Engineer: The target is a DUF5675 family protein from Prevotellaceae: MTIEIIRHNYSKYGVEGTMFINKREICATLEHPHNFLPPGSYPIELERNEHYERDLPTMPDGATIRPGNGPFNLKDGSIVVGERYMLGVLFKSAETFEKLIKRIKMTMARGKEVELRILNFEF

The starting minibinder is: NEPEVLRETLGAAAKAIKNSSDPKVRAKAERRIARYKAEGDLDKAIKLYLALKLGKVEKFLAQ

Predicted complex (target, then binder):
């Protein structure tokens, strides 16, 4: 499974992007305005997160993909998923995340790897 | 499966163009749709769709 995030807006309200799985649009993304991962490829593992008391998709440096509505508690480089509401705000983040984590779990149960690719918007 | 995704992506782009008020922008975007369809360029089709969705199509077409 290849998860792609295409970043397309950088502001003081966060880094906004769009997530694709197998080239199909899934949801909107939001990252911290200053502390976000470099563009590139990251292997994903499911790791128990004590704060959220659940398994989260986790990048090697400890950044996660998780539910949330705003960017300012994402200083570790974590990524929130949801539906775009306004600049720096996502809605339905919990529902969006539950759909995503189910797909990731099913893929890993089949013995398949999950990769995150983070891309800047280009022409 | 990728030809199906390309068709869906370009269909969504075509719908997004129809809401543009500038005929020159619409014509340029329609030519890009036809080009990406002929070339099978899914990555460019995705970027065009995002540009239309986000109101950035003029910047995209300038390049």
């Amino acid at each position: 499974m290849t998860i792609e995030i295409i970043r397309h807006n950088y502001s003081k309200y966060g880094v906004e992007g769009t997530m694709f799985i197998n080239k199909r649009e899934i949801c909107a993304t939001l990252e911290h305005p200053h502390n976000f991962l470099p563009p590139g490829s990251y292997p994903i593992e499911l790791e128990r997160n004590e704060h959220y008391e659940r398994d989260l998709p986790t990048m090697p440096d400890g950044a996660t993909i998780r539910p949330g509505n705003g960017p300012f508690n994402l200083k570790d480089g974590s990524i929130v998923v949801g539906e775009r509401y306004m600049l720096g705000v996502l809605f339905k983040s919990a529902e969006t995340f539950e759909k995503l984590i189910k797909r990731i779990k099913m893929t890993m149960a089949r013995g398949k790897e999950v990769e995150l690719r983070i891309l800047n918007f280009e022409f | 499966n990728e030809p199906e995704v390309l068709r869906e992506t370009l269909g969504a782009a075509a719908k997004a163009i129809k809401n543009s008020s500038d005929p020159k922008v619409r014509a340029k975007a329609e030519r890009r749709i036809a080009r990406y369809k002929a070339e099978g360029d899914l990555d460019k089709a995705i970027k065009l769709y995002l540009a239309l969705k986000l109101g950035k199509v003029e910047k995209f077409l300038a390049q």

Analyst: All structures and binding outcomes here are computed predictions, not measurements.

Engineer: Binder L50, in helix 3, rests on target I6, T18 and F20. Tell me whether L50K gains or loses affinity.

Analyst: It loses a great deal of predicted affinity, and no reliable complex emerges. Burying a charge against these largely nonpolar strand residues is probably costly.

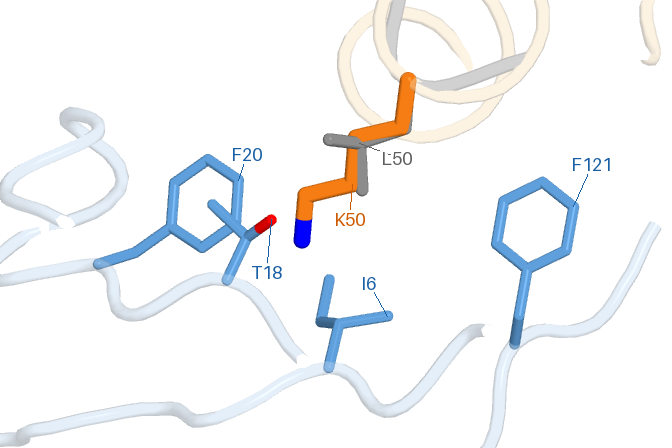
L50K overlaid on the earlier pose, with the old side chain gray, the new one orange, and target I6, T18, F20 and F121 blue. Throughout, dashed lines are the polar contacts of just the one model drawn; the description keeps to bonds found in a majority of the models.

Engineer: The binder's first residue, N1, grazes target R24. Is N1S predicted to bind more strongly?

Analyst: No, it appears comparable, so the starting sequence remains the working design. Serine makes no lasting contact, suggesting that the original touch matters little.

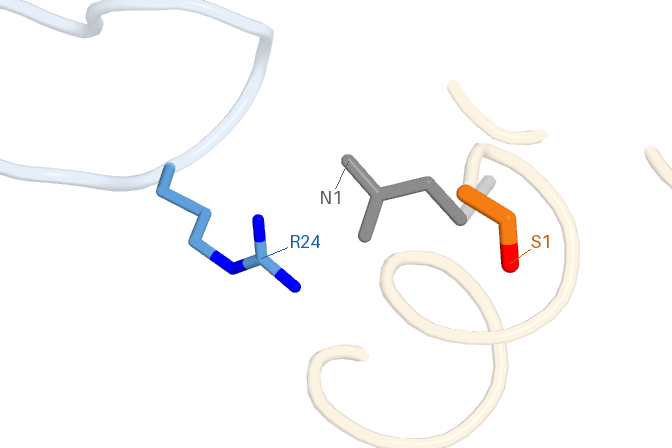
N1S beside target R24.

Engineer: Binder V5, in helix 1, lies against target K23 and R24, and L50 covers the patch around target F20. True or false: V5A+L50V changes binding very little.

Analyst: False; predicted binding deteriorates sharply, with no dependable docking. Both side chains shrink and may leave gaps, though their effects can't be separated.

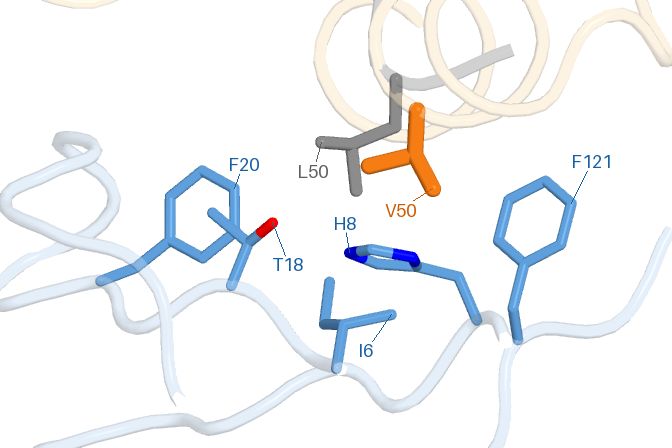
L50V with target I6, H8, T18, F20 and F121.

Engineer: Binder R32, in helix 2, has no stable target contact, while K47, in helix 3, leans on target F121. Rate R32M+K47I as positive, negative or null for affinity.

Analyst: Positive in the prediction, and this becomes the working design. I47 keeps target F121 and adds I6, while M32 makes no regular contact. Isoleucine plausibly suits this hydrophobic surface better than lysine, but neither replacement is tested alone.

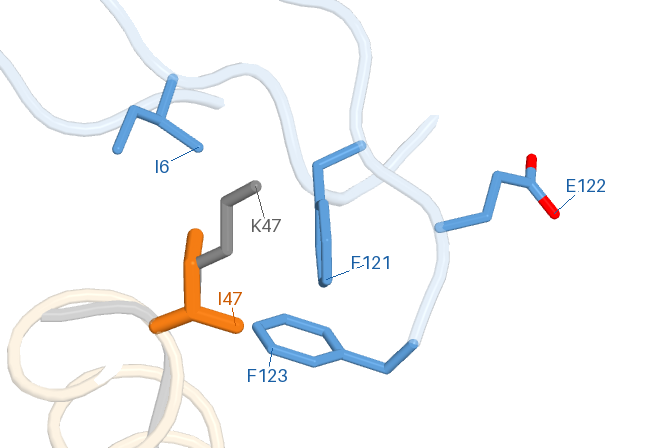
K47I with target I6, F121, E122 and F123.

Engineer: Back to binder V5, against target K23 and R24. What's the verdict on V5F?

Analyst: Unfavourable, with much weaker predicted binding and no clear placement. The ring may be too bulky for the space valine fills.

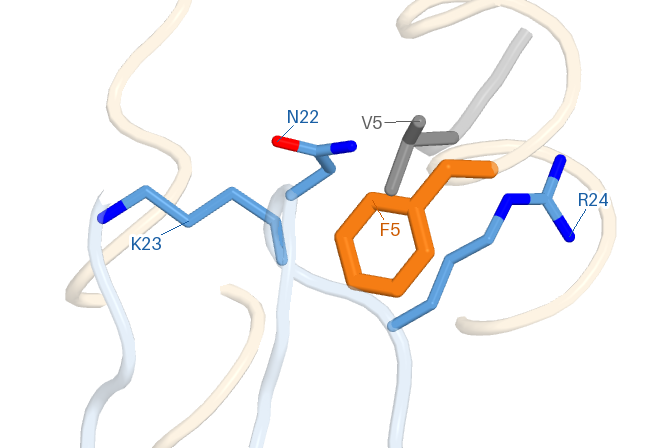
V5F with target N22, K23 and R24.

Engineer: Binder L54, in helix 3, touches target H8 and F123. State whether L54E is favourable or unfavourable for binding.

Analyst: Unfavourable, as modelled. E54 still meets H8, but both it and binder F60 lose target F123. A carboxylate is probably a poor neighbour for that ring.

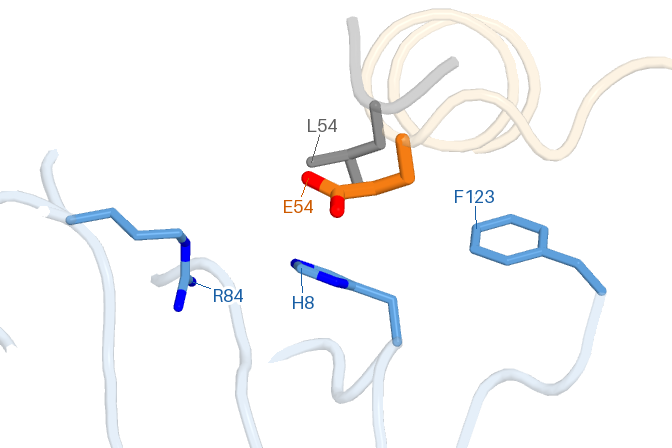
L54E with target H8, R84 and F123.

Engineer: Binder I46, in helix 3, sits on target F20 and K23, and K56, in a binder loop, touches target F123. Does I46Q+K56Q gain or lose affinity?

Analyst: It is predicted to lose heavily, leaving no trustworthy pose. A polar amide may fit badly against F20, although the loop replacement could also contribute.

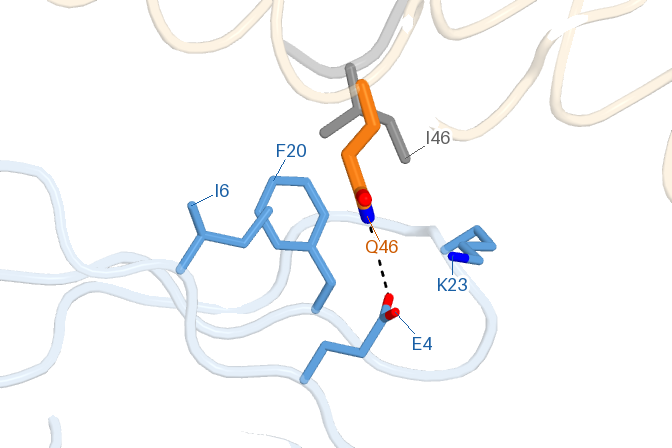
I46Q with target E4, I6, F20 and K23.

Engineer: Binder A51 in helix 3 and K59 in helix 4 both contact target F123. Is A51D+K59W predicted to bind more strongly?

Analyst: No, it appears to bind far more weakly, and its placement is uncertain. Aspartate's charge, tryptophan's bulk or both could disrupt packing around that ring.

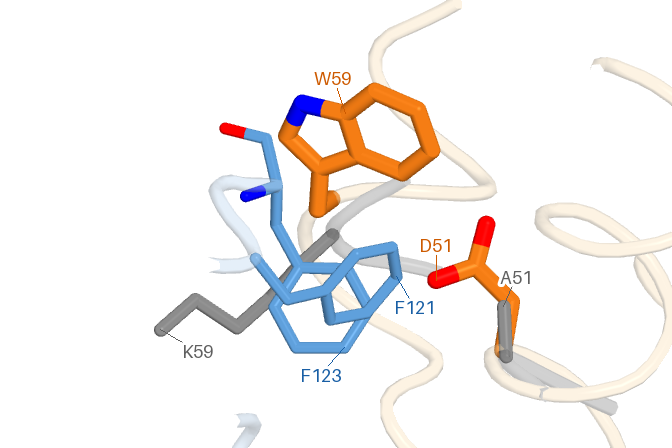
A51D+K59W with target F121 and F123.

Engineer: Binder L50 still covers target I6, T18 and F20. True or false: compared with the working design, L50Q changes binding very little.

Analyst: False; computed binding falls steeply, without a credible complex. Glutamine is neutral, so charge alone can't explain the losses here. The patch seems to need leucine's nonpolar surface.

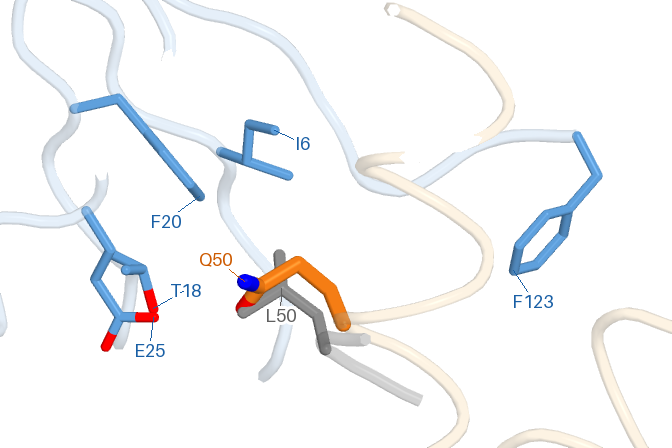
L50Q with target I6, T18, F20, E25 and F123.

Engineer: Binder I46 lies across target F20 and K23. Rate I46E as positive, negative or null.

Analyst: Strongly negative for predicted affinity, with no settled pose. Glutamate could in principle pair with K23, but hydrophobic contact with F20 and the lysine's carbon chain probably matters more.

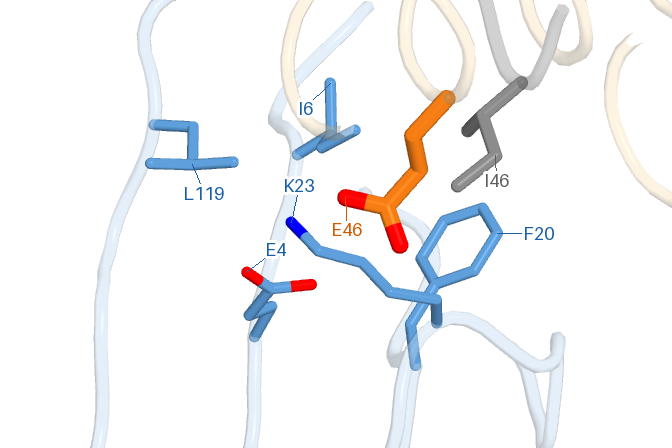
I46E with target E4, I6, F20, K23 and L119.

Engineer: Binder E8, in helix 1, forms a salt bridge with target R24, and I47 meets target I6 and F121. What's the verdict on E8L+I47G?

Analyst: Unfavourable: modelled binding is far weaker and the docking unresolved. Leucine can't form the bridge, while glycine removes a packing side chain and may loosen the helix. Either could be responsible.

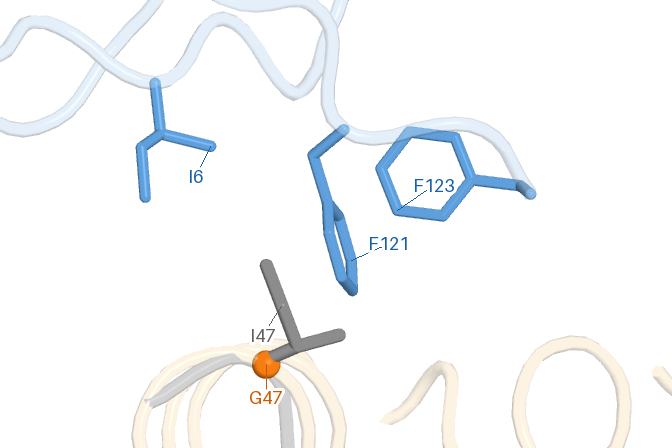
I47G with target I6, F121 and F123.

Engineer: Binder Y49, in helix 3, lies against target E25 and hydrogen-bonds to it. State whether Y49H is favourable or unfavourable.

Analyst: Very unfavourable in the prediction, with no convincing bound arrangement. Histidine can donate a hydrogen bond, but may be too short to make this one.

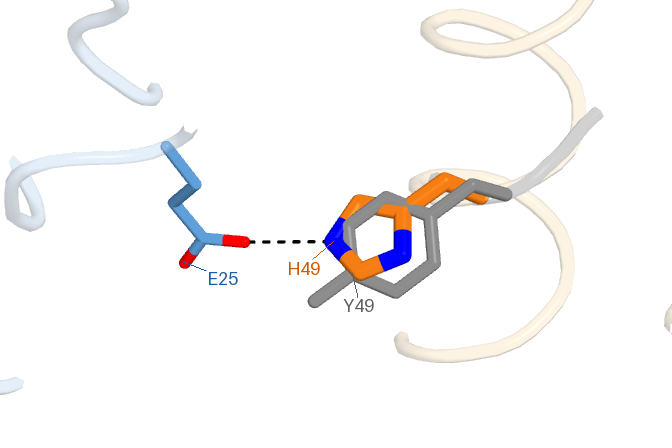
Y49H beside target E25.

Engineer: Binder F60, in helix 4, rests against target F121 and F123. Tell me whether F60V gains or loses affinity.

Analyst: It gains a great deal of predicted affinity and joins the working design. V60 itself has no persistent target contact. Target F123 leaves binder A51, L54 and K56 and settles against M32, Y36 and K44. The smaller side chain may let the target's terminal ring find a better seat between binder helices 2 and 3.

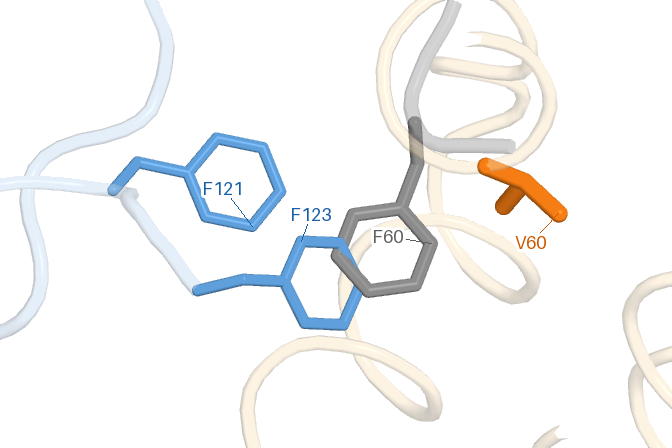
F60V with target F121 and F123.

Engineer: Binder V5 contacts target K23 and R24, and Y49 hydrogen-bonds to target E25. Is V5T+Y49L predicted to bind more strongly?

Analyst: No, it appears much weaker, with no reliable pose. Threonine adds polarity at a packing position and leucine can't make the hydrogen bond, so both may hurt.

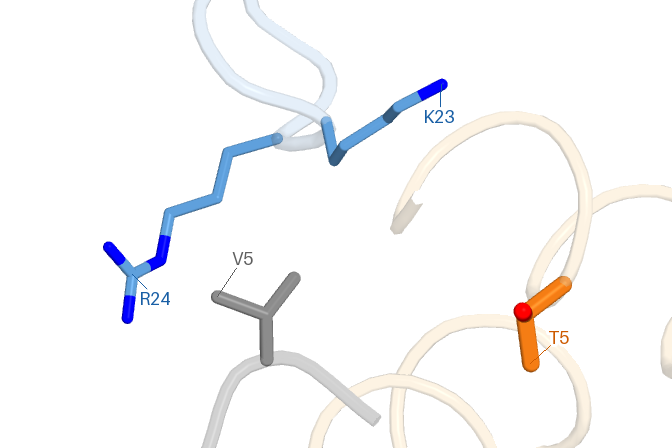
V5T overlaid on the earlier pose, with target K23 and R24.

Engineer: Binder E8 pairs with target R24, and L42, in helix 3, leans on target K23. True or false: E8R+L42M changes binding very little.

Analyst: False; predicted binding deteriorates greatly, and the complex is ill-defined. Arginine probably repels R24, though methionine's share is unknown.

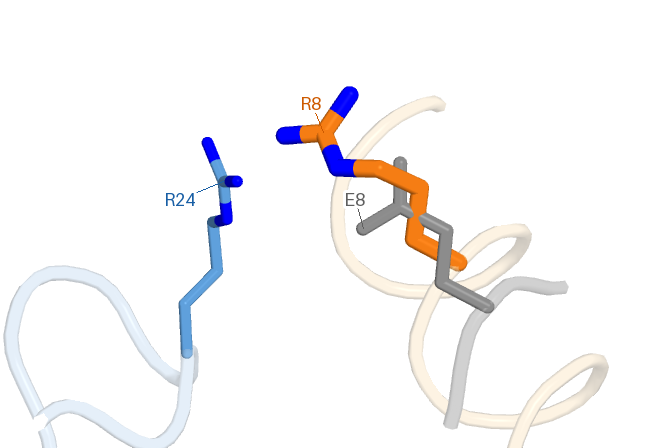
E8R beside target R24.

Engineer: In binder helix 3, L42 touches target K23 and L48 touches target F123. Rate L42E+L48M as positive, negative or null.

Analyst: Negative by a wide computed margin, without a dependable placement. Glutamate may sacrifice packing along K23, and flexible methionine may support F123 less well. The trial can't distinguish these.

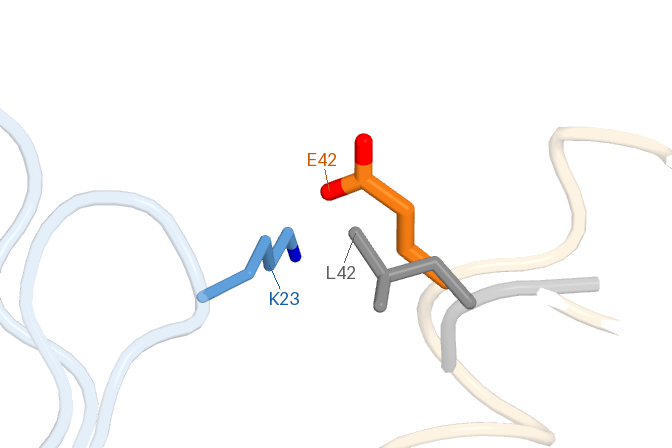
L42E beside target K23.

Engineer: Binder Y49 still holds its hydrogen bond to target E25. What's the verdict on Y49E?

Analyst: Unfavourable, with far weaker binding expected and no clear docking. The ring and hydroxyl give way to a negative charge that probably repels E25.

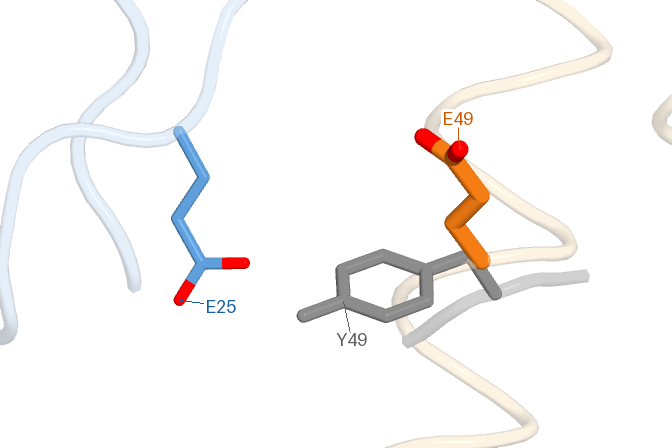
Y49E beside target E25.

Engineer: Which design is best overall?

Analyst: The one carrying R32M+K47I+F60V, predicted to bind far better than the start through a confidently modelled interface: NEPEVLRETLGAAAKAIKNSSDPKVRAKAERMIARYKAEGDLDKAIILYLALKLGKVEKVLAQ

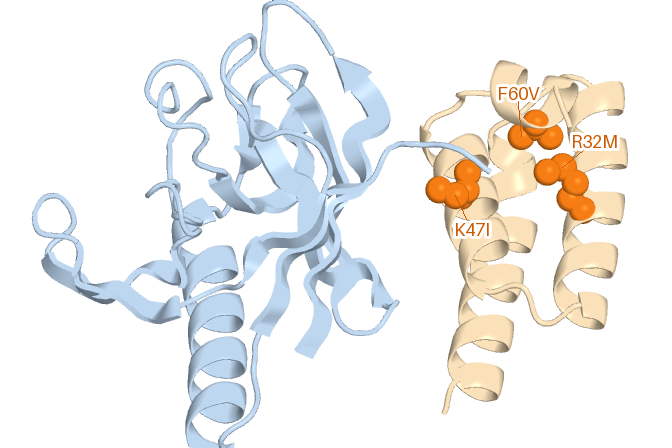
The final complex, with the target pale blue, the binder pale orange, and the side chains changed by R32M+K47I+F60V as orange spheres.

Engineer: What does this target want from a binder?

Analyst: The predictions favour a hydrophobic centre on binder helix 3, with I46, I47 and L50 covering target I6, T18, F20 and F121, and L54 against target H8. Around it, the modelled binder has matching polar groups: E4 and E8 for target R24, D43 for target K23, and Y49 and K53 for target E25. Compact, nonpolar V5 and L42 on the binder pack along target K23.

They also favour valine over phenylalanine at binder position 60, with target F123 lying among binder M32, Y36, K44, I47 and L48. They disfavour polar or charged side chains at binder positions 46 and 50, glutamate at 54, a bulky ring at 5, and giving up tyrosine at 49. Keeping the acid at 8 and leucine at 42 looks prudent too, though that evidence comes only from paired replacements.